Client: The target is a bacterial DUF86 domain-containing protein: MTNPSPLPRLTDIVEAIERIYKALGNISTFDDFKTDWQLQWIVERGVEIVSEASRHLSVELKERHPDIPWPKVAGIGNIIRHDYENVSLPIMWRLLEEYLPALEKVCRHELEVEIARRKTQQ

The starting nanobody is: QVQLVESGGGLVQPGGSLRLSCVASGFPVDTYTMNWFRQAPGKEREFVAGVRGARAYTYYADSVKGRFTVSRDDAKNTVYLQMNSLKPEDTGVYYCKRNPGGGGEDLWGQGTQVTVSS

Predicted starting complex, target first:
């Protein structure tokens, strides 16, 4: 059986990352992020979308990009749901700084590949 | 080895322009958040401008909005800071900074001096 198109999930990831970056504005440090609860809620929701959509990407796609820590991306939604005292803030900040830029680059590339594949099938 | 090398600083009159470059080695600039900071004599380093994400989303300190433009050339692995309408208070050492990745530590360049004086 062939894998489902990755197009919806890749689109969800890219759009969530774009919204996270827009909401961040000029926040450049964890200390500034830590003091802004409204931003934290926006980022938390965006990270949950990224995490959930990543779980639906195929093993084959993920194997093309082994430098992305796919298990960590997939697991962060569970960590957020069990956090009662903002323990997840450093974890969310690490995802923003360490994983999202590379993840966005990979997901935009795979989107381009999928869009091109669909055009050649028309 | 990873490193950042700034260049393009110098002496300029108020109202003048300079373009700073930050050439990165050992990593792709489009997979990290890249920032410019500056430090005036006797003061702490302060954020100036940054670029993040694959689509090069830019952001600025309020004190430089409308005067400074940050950009990134992924093919040259270089971050730029175009500084226009320079003021004496823009004087300082300008640093390129890569925010943490993997190891949790910032990477800083050695800095380039900008002096705005008549």
């Amino acid at each position: 059986m062939t894998n489902p198109s990755p197009l919806p999930r890749l689109t969800d990831i890219v759009e969530a990352i774009e919204r996270i970056y827009k909401a961040l504005g000029n926040i450049s440090t964890f200390d500034d992020f830590k003091t802004d609860w409204q931003l934290q809620w926006i980022v938390e929701r965006g990270v949950e979308i990224v995490s959930e959509a990543s779980r639906h990407l195929s093993v084959e796609l993920k194997e093309r990009h082994p430098d992305i820590p796919w298990p960590k991306v997939a697991g962060i939604g569970n960590i957020i749901r069990h956090d009662y005292e903002n323990v997840s803030l450093p974890i969310m900040w690490r995802l923003l700084e360490e994983y999202l830029p590379a993840l966005e680059k990979v997901c935009r590339h795979e989107l381009e590949v999928e869009i091109a594949r669909r055009k050649t099938q028309q | 080895q990873v490193q950042l090398v700034e260049s393009g600083g110098g002496l300029v009159q108020p109202g003048g322009s300079l373009r700073l470059s930050c050439v990165a080695s050992g990593f792709p600039v489009d997979t990290y958040t890249m920032n410019w900071f500056r430090q005036a004599p006797g003061k702490e380093r302060e954020f100036v401008a940054g670029v993040r994400g694959a689509r090069a989303y830019t952001y600025y300190a309020d004190s430089v909005k409308g005067r400074f433009t940050v950009s990134r050339d992924d093919a040259k692995n270089t971050v730029y800071l175009q500084m226009n309408s320079l003021k004496p208070e823009d004087t300082g050492v300008y640093y390129c900074k890569r925010n943490p990745g993997g190891g949790g530590e910032d990477l800083w360049g050695q800095g380039t001096q900008v002096t705005v004086s008549s």

Consultant: The structures and effects described here come from computational prediction, not measurement, and real binding may differ.

Client: Numbering each chain sequentially, does Tyr59His make the nanobody a better binder?

Consultant: No, it is predicted to be a poorer one. Tyr59, in the binder's CDR2, rests against the target's loop residues Gly25 and Asn26. Histidine keeps those contacts, so they don't explain the decline, though its smaller, more polar ring may cover the loop less well.

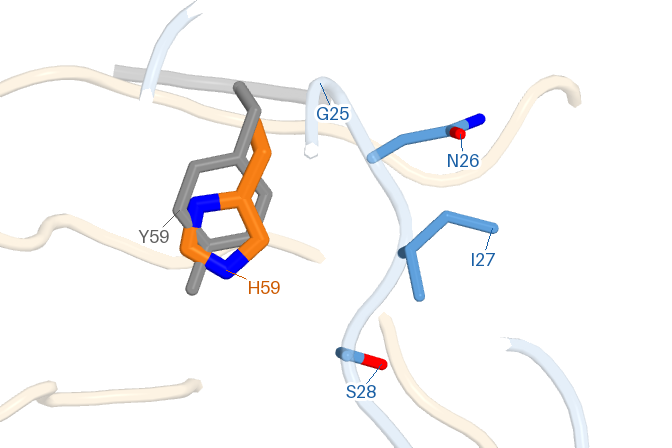
Tyr59His, with the old side chain in gray, the new one in orange, and target residues Gly25, Asn26, Ile27 and Ser28 in blue. Only one of the repeated predictions is pictured each time, with dashes for its possible hydrogen bonds; the description keeps to bonds found in a majority of the models.

Client: Does Tyr59Ser compromise binding relative to the parent sequence?

Consultant: Yes, predicted binding suffers. Serine still touches the target's Gly25 and Asn26, and the binder's Thr33 gains a hydrogen bond to target Glu97. Since both smaller replacements lose ground, tyrosine's broad ring probably matters here.

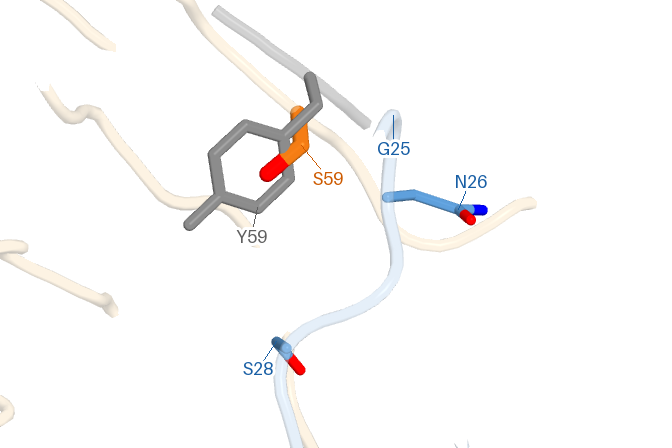
Tyr59Ser beside target residues Gly25, Asn26 and Ser28.

Client: What would you expect from Thr31Val together with Arg55Asp?

Consultant: Expect much weaker binding, with no reliable placement on the target. In the parent sequence, Thr31 in CDR1 lies against target Ala102 and Lys105, while Arg55 in CDR2 leans on target Arg108 despite their shared charge. Aspartate might seem a natural partner for Arg108, but it is much shorter, and valine removes a hydroxyl. Either change could be responsible.

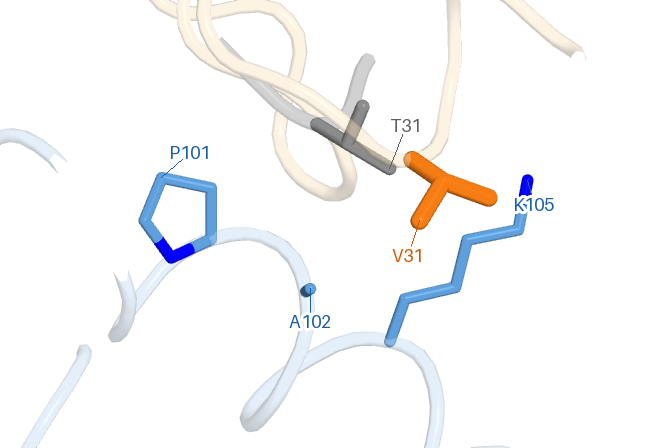
Thr31Val with target residues Pro101, Ala102 and Lys105.

Client: If you tried Asn99Glu, what outcome would you anticipate?

Consultant: A decline in predicted binding. Asn99, in the binder's CDR3, nestles against target Glu97 and hydrogen-bonds to it. Glutamate loses that bond and puts one negative charge near another, so repulsion is a likely cause.

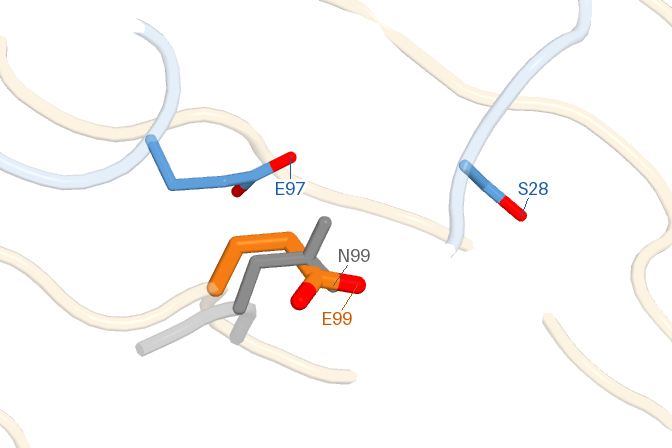
Asn99Glu with target residues Ser28 and Glu97.

Client: Would you expect Gly53Pro to destabilise the complex?

Consultant: Yes, it is likely to be severely destabilised, and no dependable bound arrangement emerges. Gly53 in CDR2 only grazes target Tyr21 and Glu104. Proline adds bulk and restricts the backbone, which may distort a loop whose neighbouring residues, Arg52 and Ala54, both hydrogen-bond to the target.

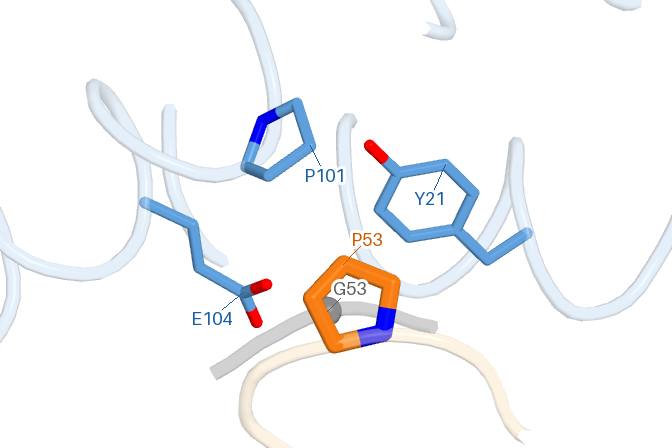
Gly53Pro with target residues Tyr21, Pro101 and Glu104.

Client: Is the Thr33Phe version a better binder than the parent sequence?

Consultant: Yes, it is predicted to be better. Thr33 in CDR1 hardly reaches target Glu97, whereas phenylalanine settles against Tyr21, Leu24, Glu97 and Pro101. The ring probably fills a largely nonpolar space that threonine leaves open. The binder's Arg52 also shifts a hydrogen bond from the backbone of target Ile27 to that of Tyr21. This candidate becomes the parent sequence.

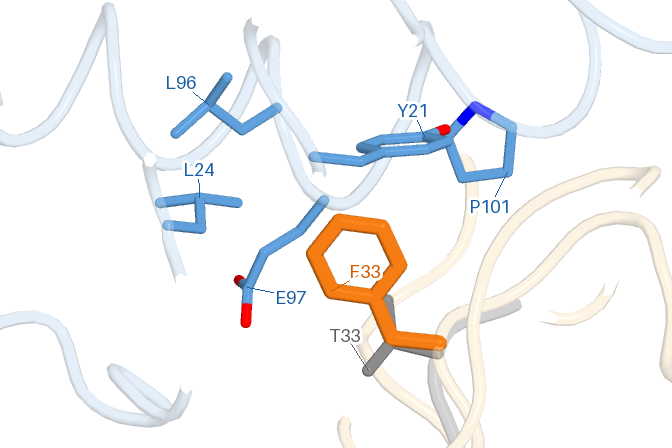
Thr33Phe among target residues Tyr21, Leu24, Leu96, Glu97 and Pro101.

Client: Does Arg55Lys compromise binding?

Consultant: No, it roughly matches the parent sequence in the prediction. The binder's Arg55 now forms a salt bridge with target Glu18 as well as lying against Arg108. Lysine loses the bridge but keeps the positive charge and the Arg108 contact, suggesting that this bridge is not decisive. Arg55 stays.

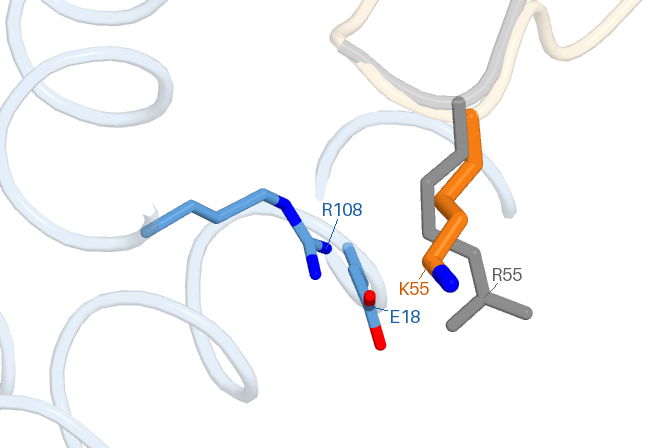
Arg55Lys with target residues Glu18 and Arg108.

Client: What would you expect if Tyr59Leu and Asn99Asp were applied together?

Consultant: Expect far weaker binding, with no trustworthy model of the complex. The pair removes the aromatic ring beside target Asn26 and puts an acid where Asn99 hydrogen-bonds to the backbone of target Glu97. Both changes echo earlier setbacks, but their shares can't be separated.

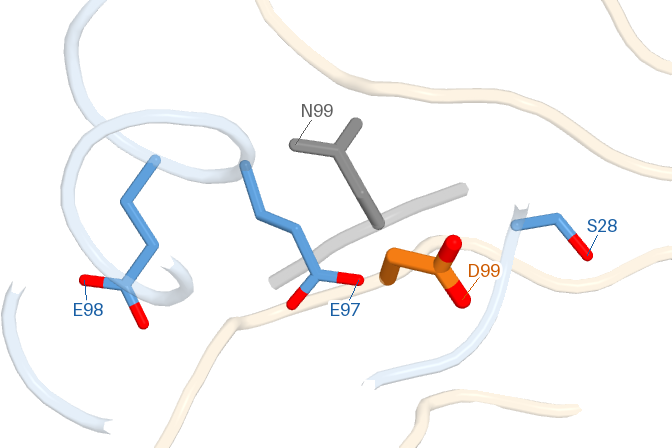
Asn99Asp with target residues Ser28, Glu97 and Glu98.

Client: What outcome would you anticipate for Gly104Arg?

Consultant: Essentially no change in predicted binding. The binder's Gly104, in CDR3, just brushes target Arg94 and Glu98. Arginine could in principle pair with that glutamate, but it finds no lasting partner on the target, and the change is not kept.

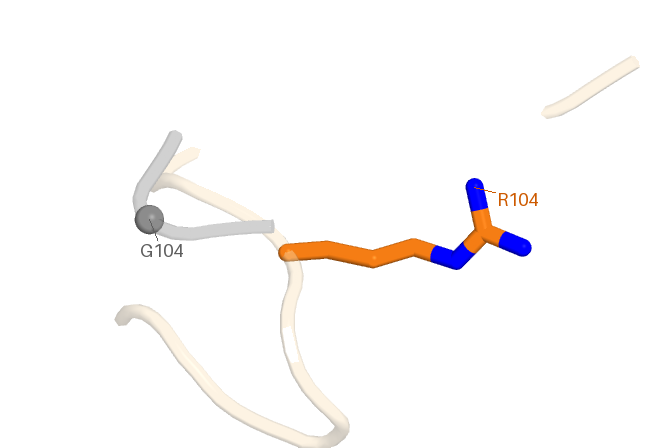
Gly104Arg, with the old binder laid onto the new pose and no target residue near enough to draw.

Client: Would Tyr32Met destabilise the complex?

Consultant: Yes, it is likely destabilised. Tyrosine and methionine at this CDR1 position both make only glancing contact with target Pro101, so the contacts offer no explanation. The ring may help support the binder's own loops.

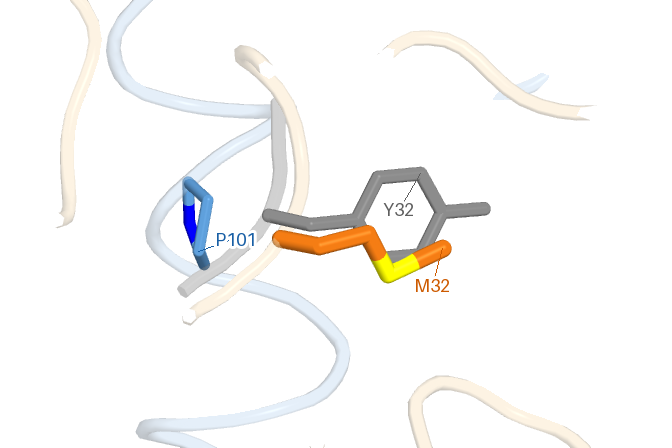
Tyr32Met near target residue Pro101.

Client: Do Phe33Tyr and Arg55Trp together make a better binder?

Consultant: No, the prediction is far poorer, with no credible docking. Tyrosine adds a hydroxyl where Phe33 fits against target Tyr21, Leu24, Glu97 and Pro101. Tryptophan puts a bulky neutral ring between target Glu18 and Arg108, giving up the charge that pairs with Glu18. Either could spoil the fit.

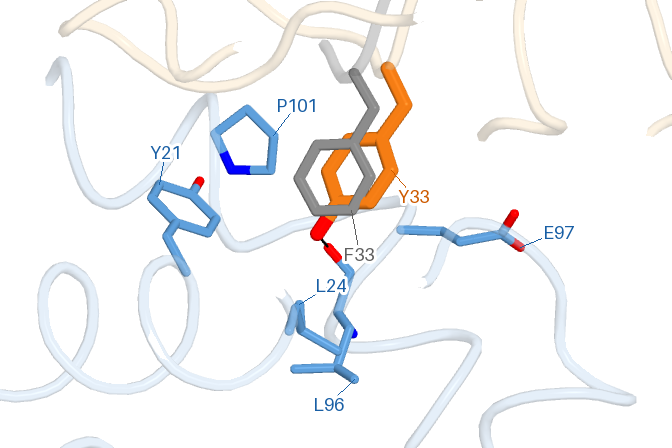
Phe33Tyr among target residues Tyr21, Leu24, Leu96, Glu97 and Pro101.

Client: Does combining Ala54Val with Arg55Lys compromise binding?

Consultant: No, it is a predicted improvement. In CDR2, Val54 keeps alanine's backbone hydrogen bond and contact with target Glu104, and extends to Lys105 and Arg108. Lys55 here retains the salt bridge to Glu18. Elsewhere, the binder's Arg52 returns its hydrogen bond from target Tyr21 to Ile27, and Tyr59 picks up target Ser28.

Because Arg55Lys alone is neutral, valine probably supplies the gain, perhaps by covering the hydrocarbon stems of those charged target side chains. Both changes join the parent sequence.

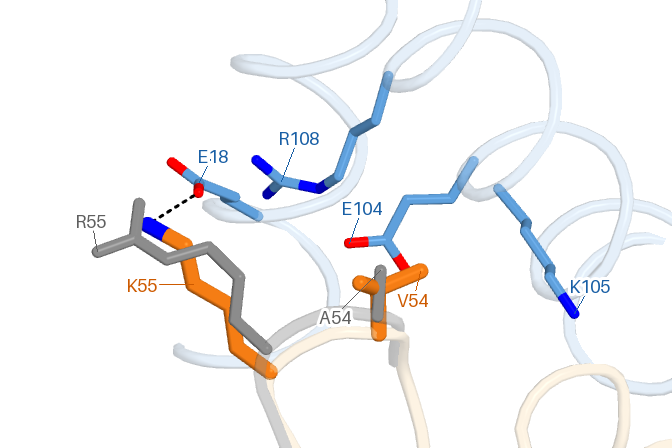
Ala54Val and Arg55Lys with target residues Glu18, Glu104, Lys105 and Arg108.

Client: What would you expect from Gly53Arg?

Consultant: Expect much weaker binding; the nanobody has no convincing position on the target. Although nearby target Glu104 offers an opposite charge, there is probably too little room for arginine where glycine skims past it and Tyr21.

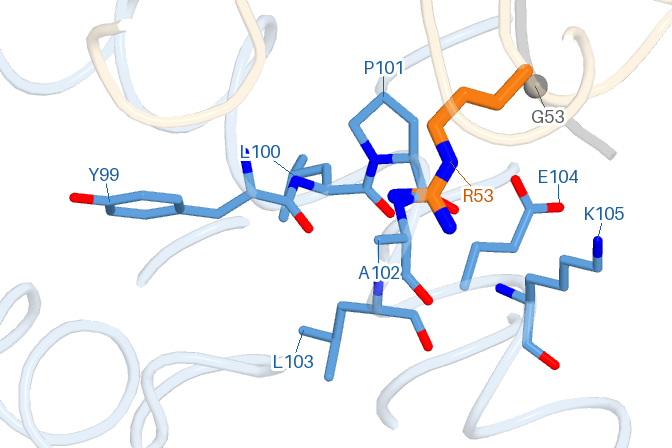
Gly53Arg laid onto the earlier design's pose, with target residues Tyr99 through Lys105.

Client: If you tried Tyr32Asp with Lys55Arg, what would you anticipate?

Consultant: A steep decline in predicted binding. Asp32 remains at the fringe of target Pro101, and Arg55 keeps lysine's contacts with Glu18 and Arg108. Other contacts shuffle: the binder's Thr31 loses target Lys105, for example, while Phe33 gains Leu24. With lysine and arginine comparable earlier, and Tyr32Met unfavourable, suspicion falls on losing Tyr32, though this pair doesn't isolate it.

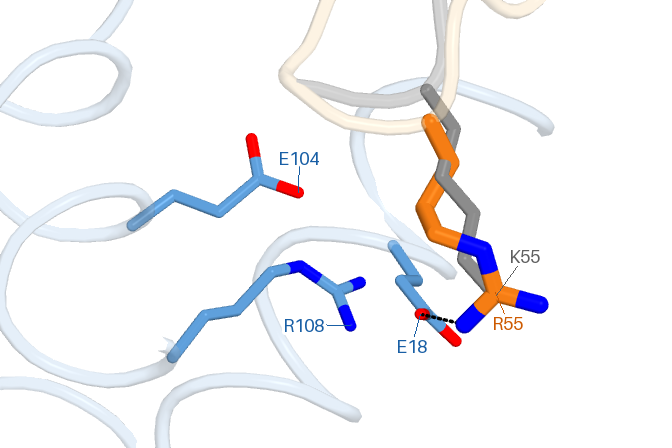
Lys55Arg with target residues Glu18, Glu104 and Arg108.

Client: Would you expect Gly102Ile to destabilise the complex?

Consultant: No, the complex is likely stabilised. The binder's Gly102, in CDR3, scarcely meets target Glu98. Isoleucine reaches the target's Ile68, Pro69 and Tyr99, and its backbone hydrogen-bonds to that of Glu98. Covering this hydrophobic patch plausibly gives CDR3 a firmer anchor. Ile102 is carried forward.

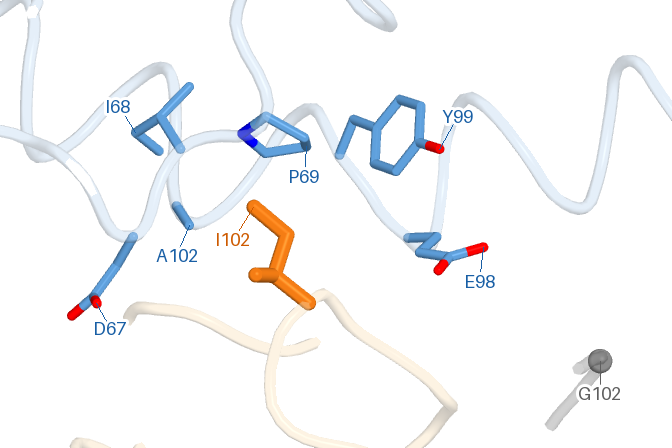
Gly102Ile, with the old binder laid onto the new pose, beside target residues Ile68, Pro69, Glu98 and Tyr99.

Client: Is the Gly53Thr version a better binder than the parent sequence?

Consultant: No, it is predicted to be far poorer. Threonine gains hydrogen bonds to target Tyr21 and Glu104 and touches Pro101. However, the binder's Val54, while gaining Tyr21, loses its backbone bond to Glu104 and its contact with Lys105, and Thr31 loses target Ala102. The new side chain seems to make its contacts by displacing its neighbours.

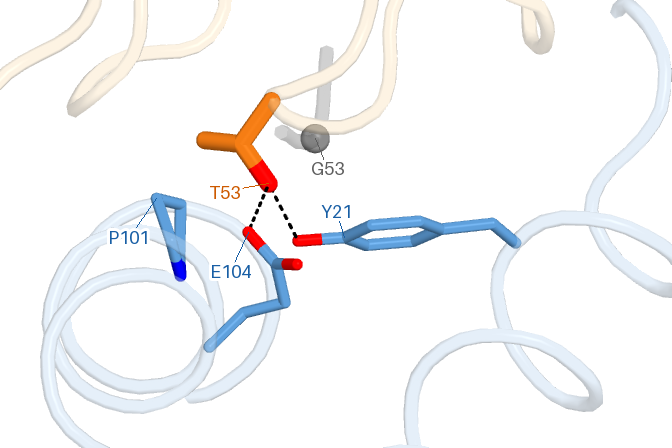
Gly53Thr with target residues Tyr21, Pro101 and Glu104.

Client: Do Lys55Arg and Ile102Leu together compromise binding?

Consultant: No, predicted binding is about level. Arg55 preserves the salt bridge to target Glu18 and the contact with Arg108. Leu102 covers the same Ile68, Pro69 and Tyr99 patch and adds the target's Ala102, but lacks the backbone bond to Glu98. Both positions appear to tolerate close chemical relatives. The parent sequence keeps Lys55 and Ile102.

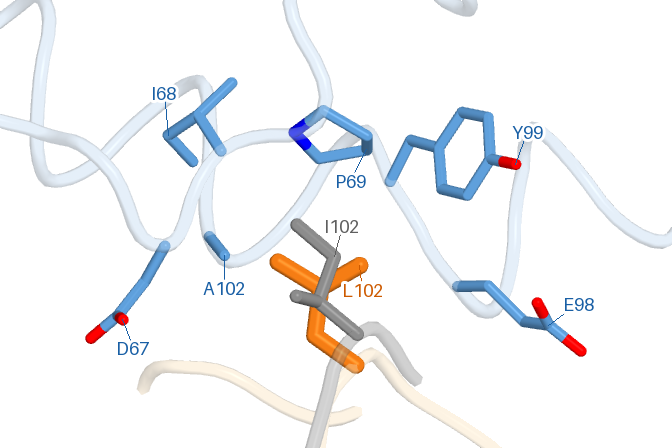
Ile102Leu with target residues Ile68, Pro69, Glu98, Tyr99 and Ala102.

Client: What would you expect if Gly53Ala were applied?

Consultant: Expect weaker binding, most likely. The added methyl group meets target Tyr21, while the binder's Arg52 loses its contact with that ring; Asn99 gains contact with target Glu97. Even this small side chain costs something, so the position probably needs glycine's lack of bulk, its backbone freedom, or both.

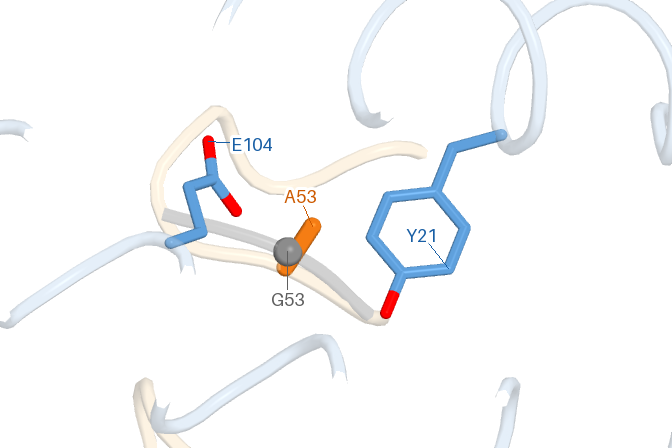
Gly53Ala with target residues Tyr21 and Glu104.

Client: What outcome would you anticipate for Pro28Ala with Phe33Pro?

Consultant: A large predicted decline. At position 28 in CDR1, alanine only skirts target Lys105, as proline does. Phe33 lies against target Tyr21, Leu96, Glu97 and Pro101, but Pro33 retains only Pro101, and the binder's Pro100 loses target Glu97. Removing the ring is the likelier cause, though either change could also alter the loop's shape.

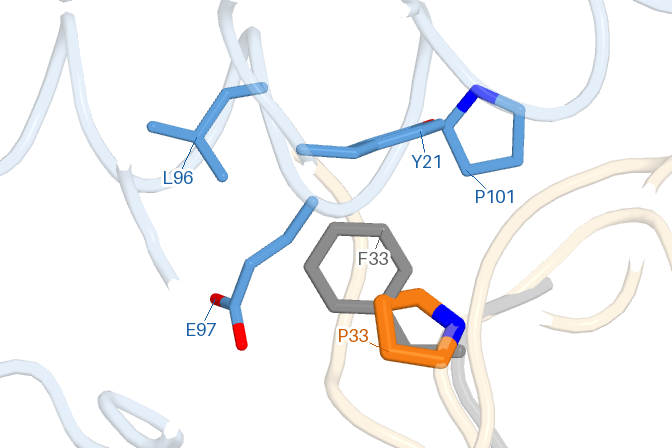
Phe33Pro among target residues Tyr21, Leu96, Glu97 and Pro101.

Client: Which design comes out best overall?

Consultant: The one carrying Thr33Phe, Ala54Val, Arg55Lys and Gly102Ile. It is predicted to bind far better than the starting nanobody, with a confidently modelled interface.

Its sequence is: QVQLVESGGGLVQPGGSLRLSCVASGFPVDTYFMNWFRQAPGKEREFVAGVRGVKAYTYYADSVKGRFTVSRDDAKNTVYLQMNSLKPEDTGVYYCKRNPGIGGEDLWGQGTQVTVSS

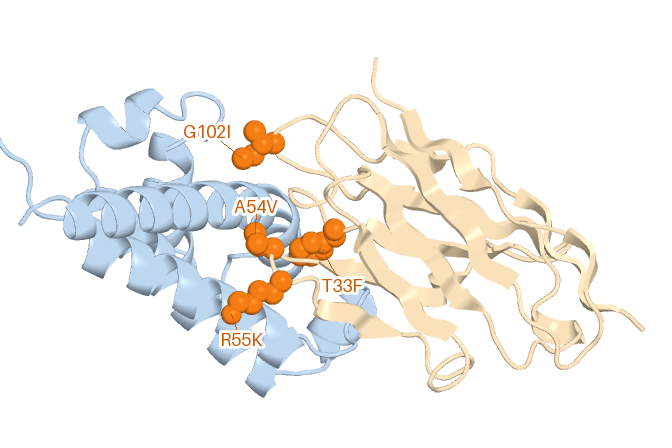
The whole final complex, with the target in pale blue, the binder in pale orange and the side chains that differ from the start as orange spheres.

Client: What does this target want from a binder?

Consultant: The predictions favour nonpolar side chains at sites the starting nanobody leaves underfilled. These are phenylalanine at binder position 33, against target Tyr21, Leu96, Glu97 and Pro101; probably valine at 54, against Glu104, Lys105 and Arg108; and isoleucine, or apparently leucine, at 102, against Ile68, Pro69 and Tyr99.

Around those anchors, they favour lysine or arginine at binder position 55 near target Glu18, tyrosine at 59 along the Asn26 loop, and neutral asparagine at 99 to hydrogen-bond with Glu97. The modelled interface also includes salt bridges from binder Asp30 to target Lys105 and from binder Glu105 to target Arg94, plus hydrogen bonds from binder Arg52 to the backbone of target Gly25 and Ile27, though no candidate changes those binder residues.

The predictions argue against an acid at binder position 99, a smaller residue at 59, replacing Tyr32, and every substitute tried for Gly53. Light contact alone does not mark a position as free to change: the binder's Gly102 has a hydrophobic patch within reach, whereas Gly53 and Tyr32 appear best left as they are.